The surface this binder covers, on a SnoaL-like domain-containing protein from Mycobacteriaceae, is made mostly of helices and loops. It has a hydrophobic patch rich in methionine and phenylalanine, bordered by polar and charged side chains. The binder is an 81-residue minibinder that meets this surface with its third helix and part of its second. All structures and binding effects described here are computed predictions, not measurements.

Target sequence: MGQWSRDELQGMFDHHLRVVDDIGPKGDWAKYADLFAADATYIEPTYGTFEGRESIRESMVKTMSEFPGVEMPHYFSNWHVVDEEHGWIICELVNRMRDPGDGSIWEATNISIFRYAGNNEWANEEDVYNPMQFMIAIQGYVQRSKELGSLSPAAETFGKNMGWLG

Starting binder, the first baseline: MKAILEGFMERNREVMEDFRRTKDVERARRLMREVMRDYEAVLAATDPADLTGEEARMIDANFSVQQVFMLRVNRYESDHA

Computed backbone of the complex, before any changes:
Amino acid sequence: MGQWSRDELQGMFDHHLRVVDDIGPKGDWAKYADLFAADATYIEPTYGTFEGRESIRESMVKTMSEFPGVEMPHYFSNWHVVDEEHGWIICELVNRMRDPGDGSIWEATNISIFRYAGNNEWANEEDVYNPMQFMIAIQGYVQRSKELGSLSPAAETFGKNMGWLG
Amino acid sequence: MKAILEGFMERNREVMEDFRRTKDVERARRLMREVMRDYEAVLAATDPADLTGEEARMIDANFSVQQVFMLRVNRYESDHA
Repeated sequence: MGQWSRDELQGMFDHHLRVVDDIGPKGDWAKYADLFAADATYIEPTYGTFEGRESIRESMVKTMSEFPGVEMPHYFSNWHVVDEEHGWIICELVNRMRDPGDGSIWEATNISIFRYAGNNEWANEEDVYNPMQFMIAIQGYVQRSKELGSLSPAAETFGKNMGWLG
Repeated sequence: MKAILEGFMERNREVMEDFRRTKDVERARRLMREVMRDYEAVLAATDPADLTGEEARMIDANFSVQQVFMLRVNRYESDHA
């Protein structure tokens, strides 16, 4: 028996998706942390666990102000599952780079597990992904941007640091 | 192929240990790019059909370690800029 109805859990996920659809293109990622309870946790496989809404805010702003995050504005769900018994949403999110200028699509997916806290806030986000899939997509974006003449200074620096530009 | 992949696991570890001691961002990048370049050359010469399941998993693990390390070096630099 779950603490929250399916409708409330679905409503929170719909709210989350509307928020990221709005803030992603604007780069307004400080607002992402407002989706989380004050004592929420965020488990990110590359950078670690962030405890508390304000730690999540700081980490998200840093991640999304640097390449690749600064040029990765689009986030949407391919599918999700409402686990009413446990109060979870489990989803596959697409993480898509900006258009490098020719309409080509460079993207990778992750699984996110969101545990609801009530009051239109998450208690926890856990992300699961294969770093290789992200790097393949980002490398393709960098190389295509270079071919098109749209390679930003940040993307160029990142590509040089990774050994991709030649 | 297994022994070669184990060698790369050791090289990855050595670069990570070096960075832990030195905290030298440009050195870490240079050393890991050398490992990554050699790794890519080995993979380019390898027919995927000849790999065991264990070898395929080791290939993914090596790549993941290298990529995550480079991201963490970038984060370290950003934190100490």

Binder Arg29, on helix 2, rests against target Asn161. Does R29V help, hurt, or make no difference?

It hurts predicted binding badly. The variant cannot be placed on the target with confidence, so there are no new contacts to read. A short, branched valine may fail to reach Asn161, and it also suits a helix less well. Arg29 stays.

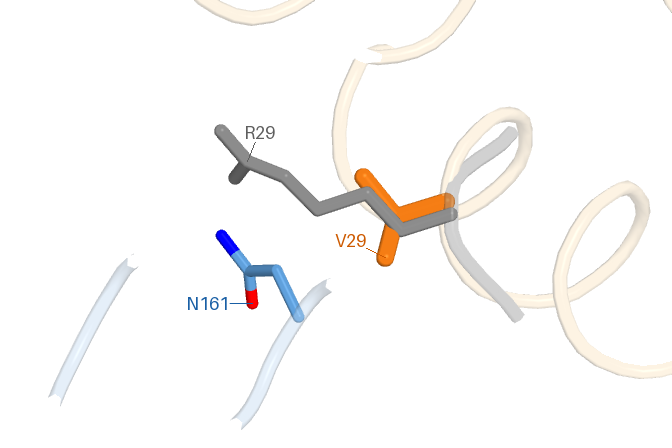
R29V beside target Asn161, with the old side chain in gray, the new one in orange and the target in blue. Only one of the repeated predictions is pictured each time, with dashes for its possible hydrogen bonds; the description keeps to bonds found in a majority of the models.

Binder Asn74, on helix 3, only grazes target Phe158 and Asn161. What verdict would you give N74Q?

Very favourable: predicted binding rises sharply. Gln74 hydrogen-bonds to target Glu66 and the backbone of target Phe67, and lies against Phe158. The extra methylene probably carries the amide to partners that asparagine cannot reach. N74Q joins the baseline.

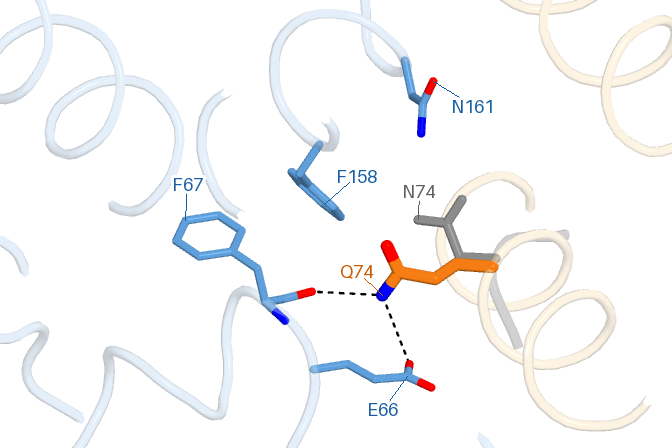
N74Q with target Glu66, Phe67, Phe158 and Asn161.

Binder Arg33, on helix 2, hydrogen-bonds to the backbone of target Asn161 and leans on Met162 and Gly163. How does R33M alter recognition of the target?

Modelled recognition becomes much worse. Met33 merely brushes target Lys160, Asn161 and Gly163, and binder Ser64 loses contact with target Pro131. Methionine has no side-chain hydrogen-bond donor and less reach, which may loosen this edge of the interface. The baseline keeps Arg33.

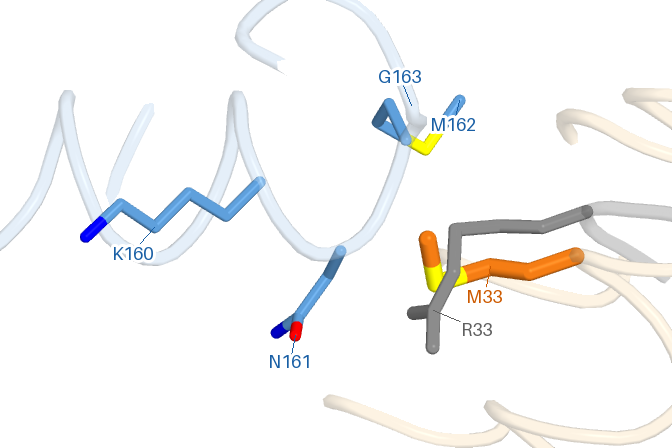
R33M with target Lys160, Asn161, Met162 and Gly163.

Binder Arg75, on helix 3, lies against target Tyr47 and Lys62 and hydrogen-bonds to Thr63. Would the R75Y variant bind more weakly than the baseline, or more strongly?

Much more weakly, the prediction says. No reliable bound arrangement emerges. A rigid ring is plausibly a poor substitute for a flexible, positively charged chain that packs along its length and donates hydrogen bonds at its tip. The edit is dropped.

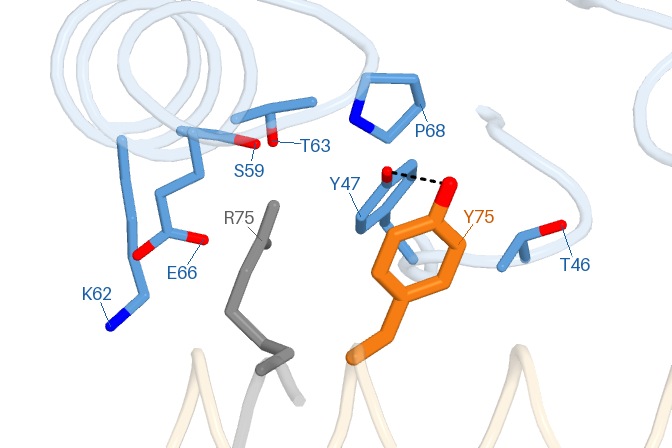
R75Y among target residues including Tyr47, Lys62, Thr63 and Glu66.

Binder Leu71, on helix 3, nestles against target Thr46, Met135 and Phe158. What verdict describes the binding consequence of L71F?

Decline, and the predicted drop is large. Phe71 keeps those partners and adds target Tyr47 and Met162. Elsewhere, binder Arg33 moves its hydrogen bond from the backbone of target Asn161 to that of Lys160 and leaves Met162. Binder Ser64 trades target Pro131 for Met132, which binder Gln67 now touches too. The ring may be too bulky, gaining contacts while pushing the binder out of its seat. Leu71 stays.

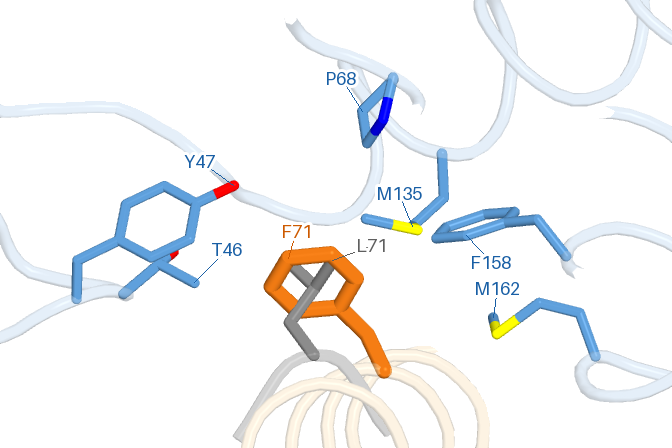
L71F with target Thr46, Tyr47, Met135, Phe158 and Met162.

Binder Met70, on helix 3, sits against target Met162. What impact does M70E have on binding strength?

Computed binding strength falls steeply. Glu70 touches target Phe158, Asn161 and Met162 and hydrogen-bonds to Asn161, while binder Gln67 gains hydrogen bonds to the target backbone. However, binder Arg33 loses its hold on target Asn161 and Met162, and binder Leu71 leaves target Met135. Partly burying a charge among hydrophobic side chains probably costs more than the new bonds repay. Met70 is kept.

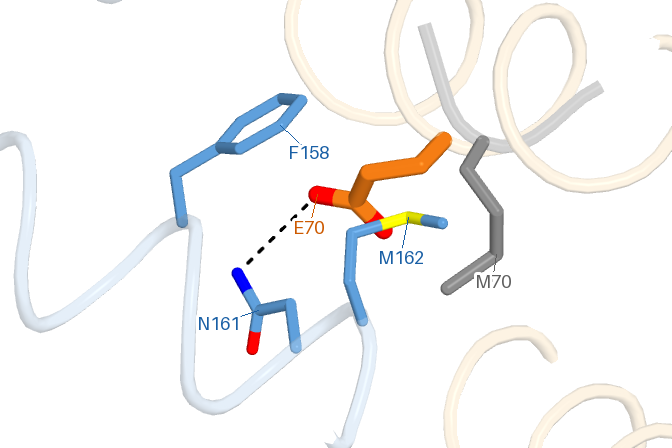
M70E with target Phe158, Asn161 and Met162.

Binder Gln66, on helix 3, has no consistent contact with the target. How would you rate Q66F: helpful, harmful or neutral?

Helpful, by prediction. Phe66 settles against target Met135 and Met162. Binder Asp60 gains a hydrogen bond to target Asn130, binder Ser64 gains one to the backbone of target Met132, and binder Gln67 reaches target Pro131, although binder Leu71 loses target Met135. The benefit may come from covering the methionines, from these neighbouring adjustments, or both. Q66F enters the baseline.

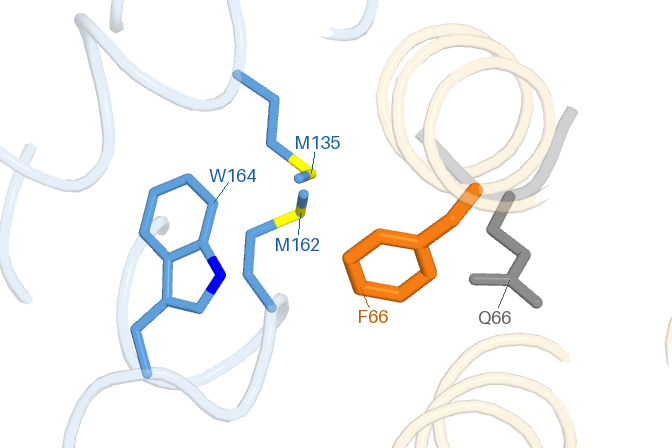
Q66F with target Met135, Met162 and Trp164.

In this baseline, binder Arg75 forms a salt bridge with target Glu66 alongside its contacts with Tyr47, Lys62 and Thr63. What is your verdict on R75Q?

Very unfavourable: expected binding drops a long way, and the variant has no dependable placement on the target. Glutamine can hydrogen-bond, but it is shorter and uncharged. Together with the tyrosine result, this suggests that the site needs arginine's reach, its charge, or both. Arg75 remains.

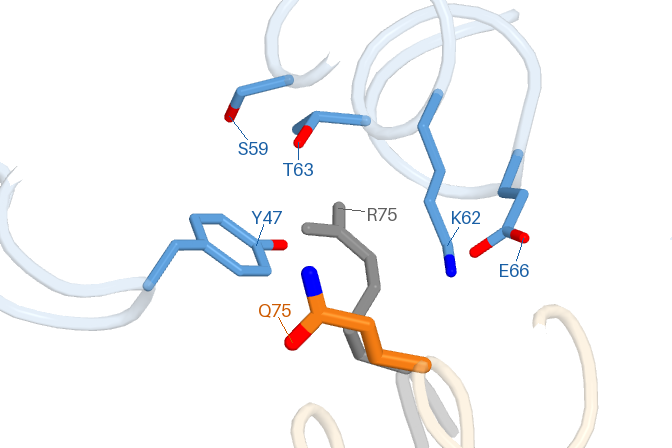
R75Q with target Tyr47, Ser59, Lys62, Thr63 and Glu66.

Binder Gln67, on helix 3, touches target Pro131 and Met135. How does Q67F change the way the binder recognises its target?

Predicted recognition improves. The binder's new Phe67 retains those contacts and extends to target Phe134, Ile138, Phe158 and Met162, while binder Arg33 gains packing against target Asn161. An aromatic ring likely fills this nonpolar hollow better than a polar amide does. Q67F is carried forward.

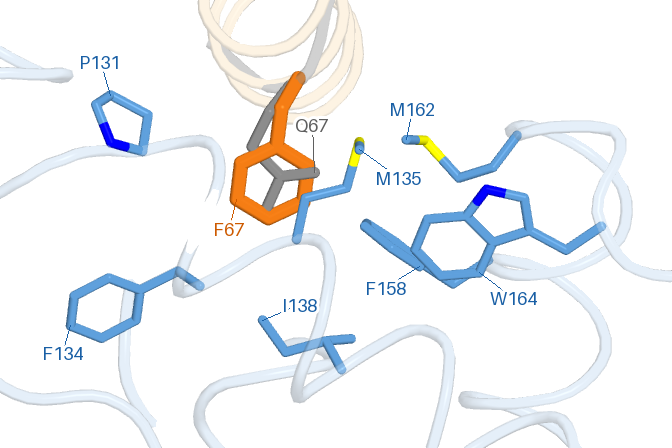
Q67F with target Pro131, Phe134, Met135, Ile138, Phe158 and Met162.

Binder Phe63, on helix 3, covers target Met132 and Met135. Would F63Y bind more weakly than the baseline, or more strongly?

Probably neither; the predictions are roughly equal. Tyr63 covers the same methionines, and binder Arg33 loses its packing against target Asn161. The ring seems to do the work, with the hydroxyl tolerated but adding little. The baseline keeps Phe63.

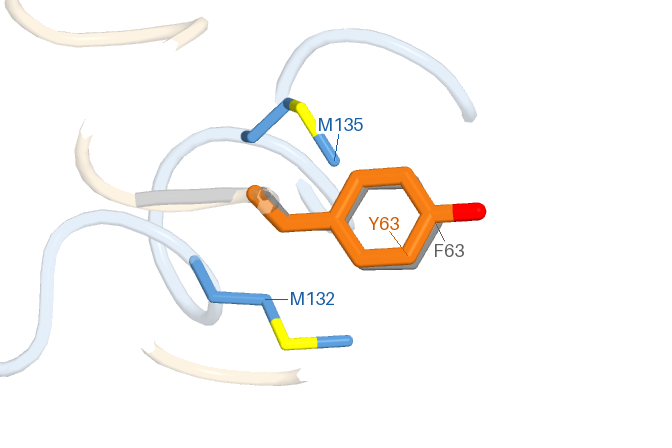
F63Y with target Met132 and Met135.

Binder Met70 still rests on target Met162. What does M70L bring for binding?

Decline, as modelled. Leu70 also touches Met162, but binder Phe66 comes away from target Met135 and Met162, and binder Asp60 loses its hydrogen bond to target Asn130. Hydrophobic character alone is apparently not enough: branched leucine may fit less easily than flexible methionine. The edit is not kept.

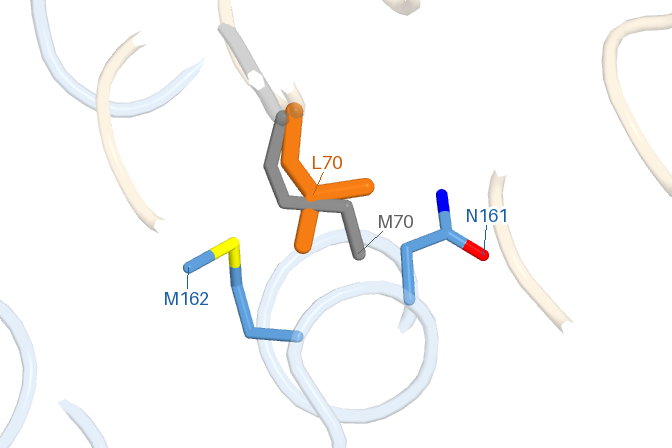
M70L with target Asn161 and Met162.

Binder Arg30, on helix 2, makes no lasting contact with the target. What does R30E do to binding strength?

Predicted strength is essentially unaffected. Glu30 also stays clear of the target, and the only contact lost is the packing of binder Arg33 against target Asn161. The charge reversal is probably tolerated because it lies outside the interface. Arg30 stays.

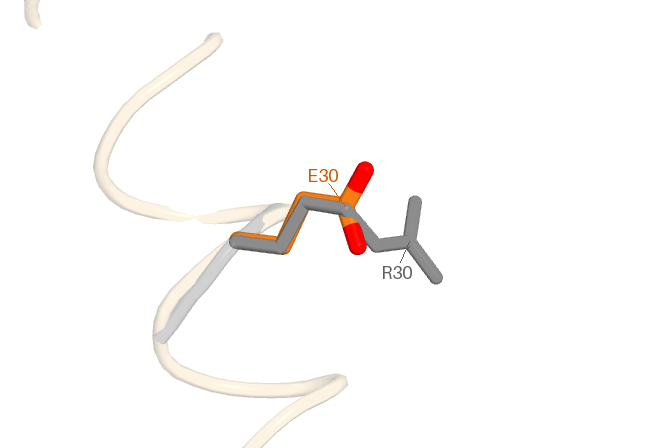
R30E, with no target residue near enough to be drawn.

Binder Phe67 sits among target Pro131, Phe134, Met135, Ile138, Phe158 and Met162. Does F67W help, hurt, or come out neutral?

It is neutral in the prediction. Trp67 keeps all these partners and also reaches target Trp164. The hollow appears to accept a larger ring, but phenylalanine may already supply most of the useful burial. The binder retains Phe67.

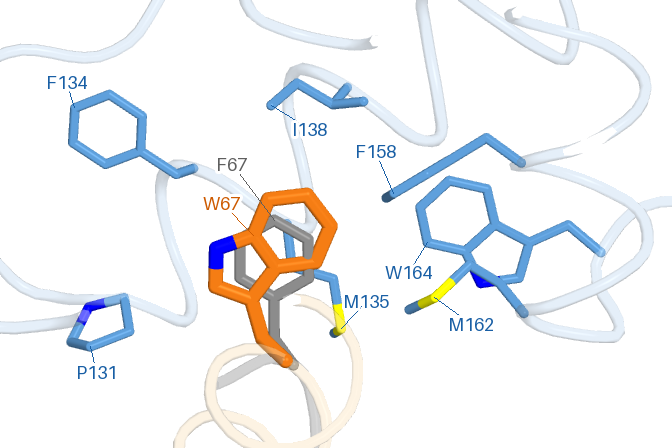
F67W among target residues including Phe134, Met135, Ile138, Phe158 and Trp164.

Binder Asp79, near the end of helix 3, forms a salt bridge with target Lys62. What verdict does D79Q earn?

Neutral; computed binding is about flat. Gln79 lies against Lys62 without the charge pairing, and binder Arg33 stops packing against target Asn161. A salt bridge at the rim, where water competes for both charges, may be worth little. Asp79 stays.

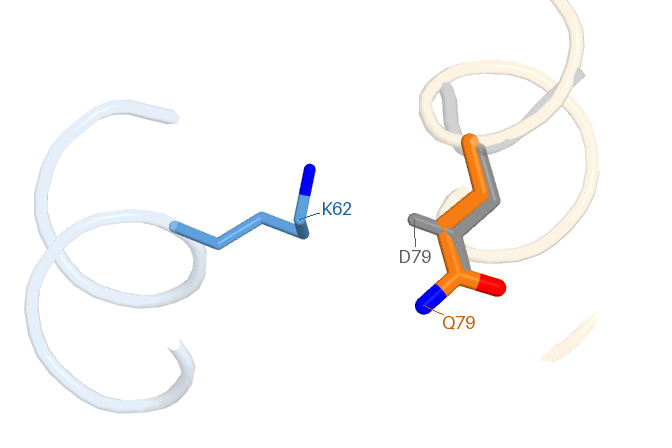
D79Q with target Lys62.

Binder Gln74 hydrogen-bonds to target Glu66 and the backbone of target Phe67, and touches Phe158. How does Q74F affect recognition?

Recognition is predicted to worsen. Phe74 lies against target Phe158, Asn161 and Met162 but cannot make the amide's hydrogen bonds. Binder Arg33 loses its contacts with target Asn161 and Met162. New hydrogen bonds from binder Arg29 to target Asn161 and from binder Ser78 to target Lys62 apparently do not compensate. The position seems to suit a polar group with enough reach, and Gln74 is kept.

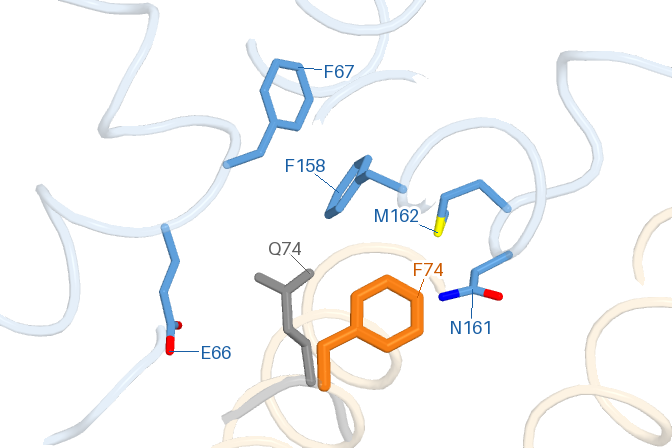
Q74F with target Glu66, Phe67, Phe158, Asn161 and Met162.

Binder Phe66 lies across target Met135 and Met162. Would you expect the F66Y variant to be weaker than the baseline, or stronger?

Most likely neither, since modelled binding is about equal. Tyr66 leaves Met135 but still touches Met162 and hydrogen-bonds to its backbone. Binder Arg33 loses its bond and packing with target Asn161, and binder Phe67 loses target Met162. The gains and losses may cancel. The baseline is unchanged.

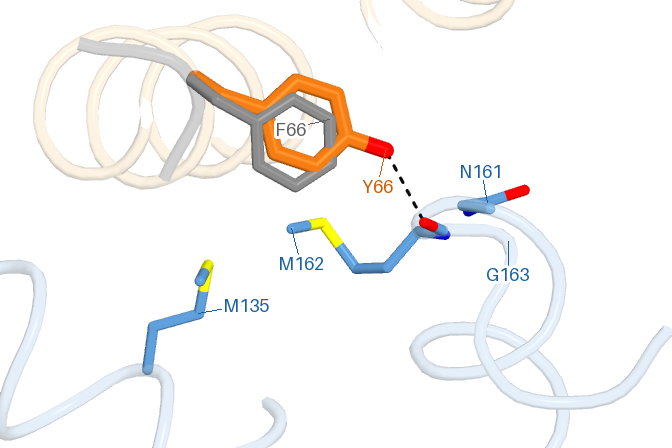
F66Y with target Met135, Asn161, Met162 and Gly163.

F66N replaces that same binder ring, resting on target Met135 and Met162, with a small amide. What is the binding consequence?

None, to a close approximation, is predicted. Asn66 has no persistent target contact, so the contacts alone do not explain the result. One possibility is that binder Phe67, absent when Q66F helped, now covers these methionines well enough to make a ring at 66 dispensable. Phe66 stays in the baseline.

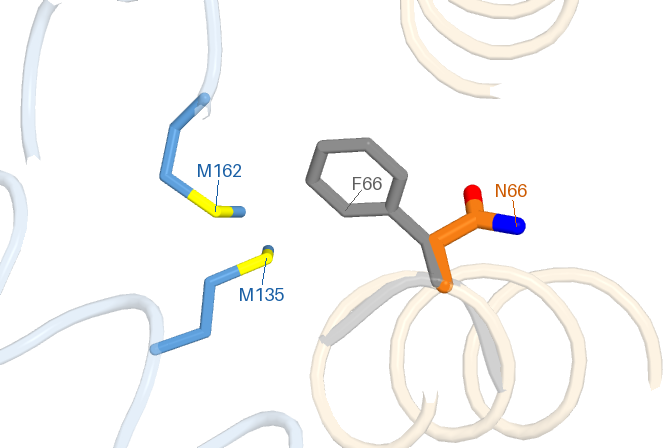
F66N with target Met135 and Met162.

Binder Leu71 now touches target Thr46 and Phe158. What is the impact of L71W on binding strength?

Predicted strength decreases greatly. Trp71 keeps Thr46 but exchanges Phe158 for target Phe134, and binder Asp60 and Ser64 lose their hydrogen bonds to target Asn130 and the Met132 backbone, respectively. As with phenylalanine here, a large ring probably disturbs the seating of helix 3. Leu71 is retained.

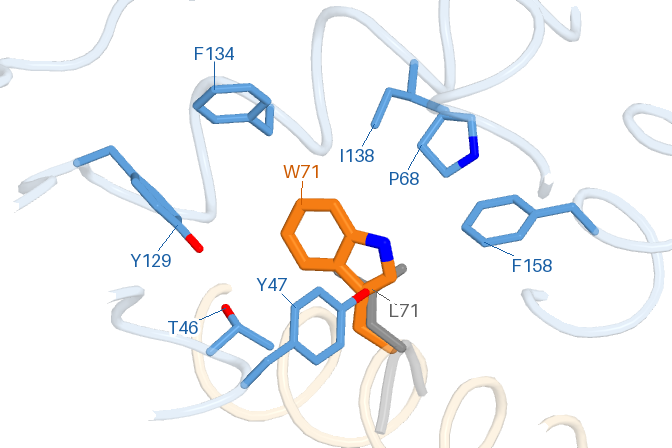
L71W among target residues including Thr46, Tyr47, Phe134 and Phe158.

Which design comes out best overall?

The one carrying N74Q, Q66F and Q67F, which is predicted to bind far better than the starting binder.

Its sequence: MKAILEGFMERNREVMEDFRRTKDVERARRLMREVMRDYEAVLAATDPADLTGEEARMIDANFSVFFVFMLRVQRYESDHA

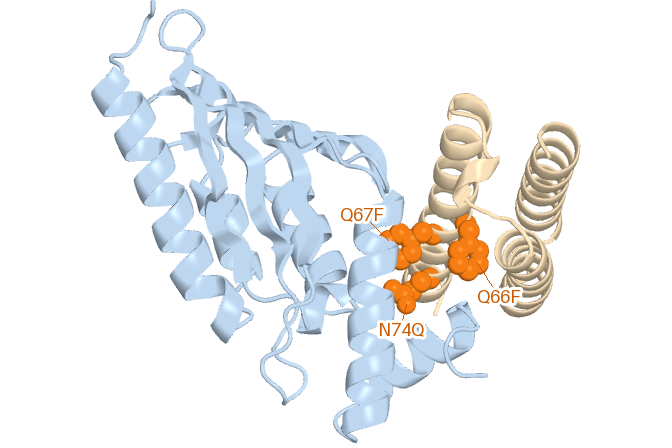
The whole final complex, with the target in pale blue, the binder in pale orange and the side chains changed by N74Q, Q66F and Q67F as orange spheres.

What does this target want from a binder?

The predictions favour a helix that combines hydrophobic packing with long polar side chains. Binder position 67 suits an aromatic ring, phenylalanine or tryptophan, in the hollow around target Phe134, Met135 and Phe158. Beside it, binder Met70 and Leu71 fare better than the replacements tried. Glutamine at binder position 74 reaches target Glu66 and the adjoining backbone. Arginine is favoured at binder position 75, facing target Tyr47, Lys62 and Thr63, and at positions 29 and 33, near target Asn161.

Other binder positions allow more freedom. Position 63 accepts phenylalanine or tyrosine, 30 tolerates a charge reversal, and 79 can do without its salt bridge. Phenylalanine improves on glutamine at 66, but with a ring at 67, tyrosine or asparagine serves about as well.

The predictions argue against aromatic rings at binder positions 71, 74 and 75, against glutamate or leucine at 70, and against trading the interface arginines for shorter, neutral side chains. Extra contacts do not by themselves improve predicted binding, particularly when they displace those of neighbouring residues.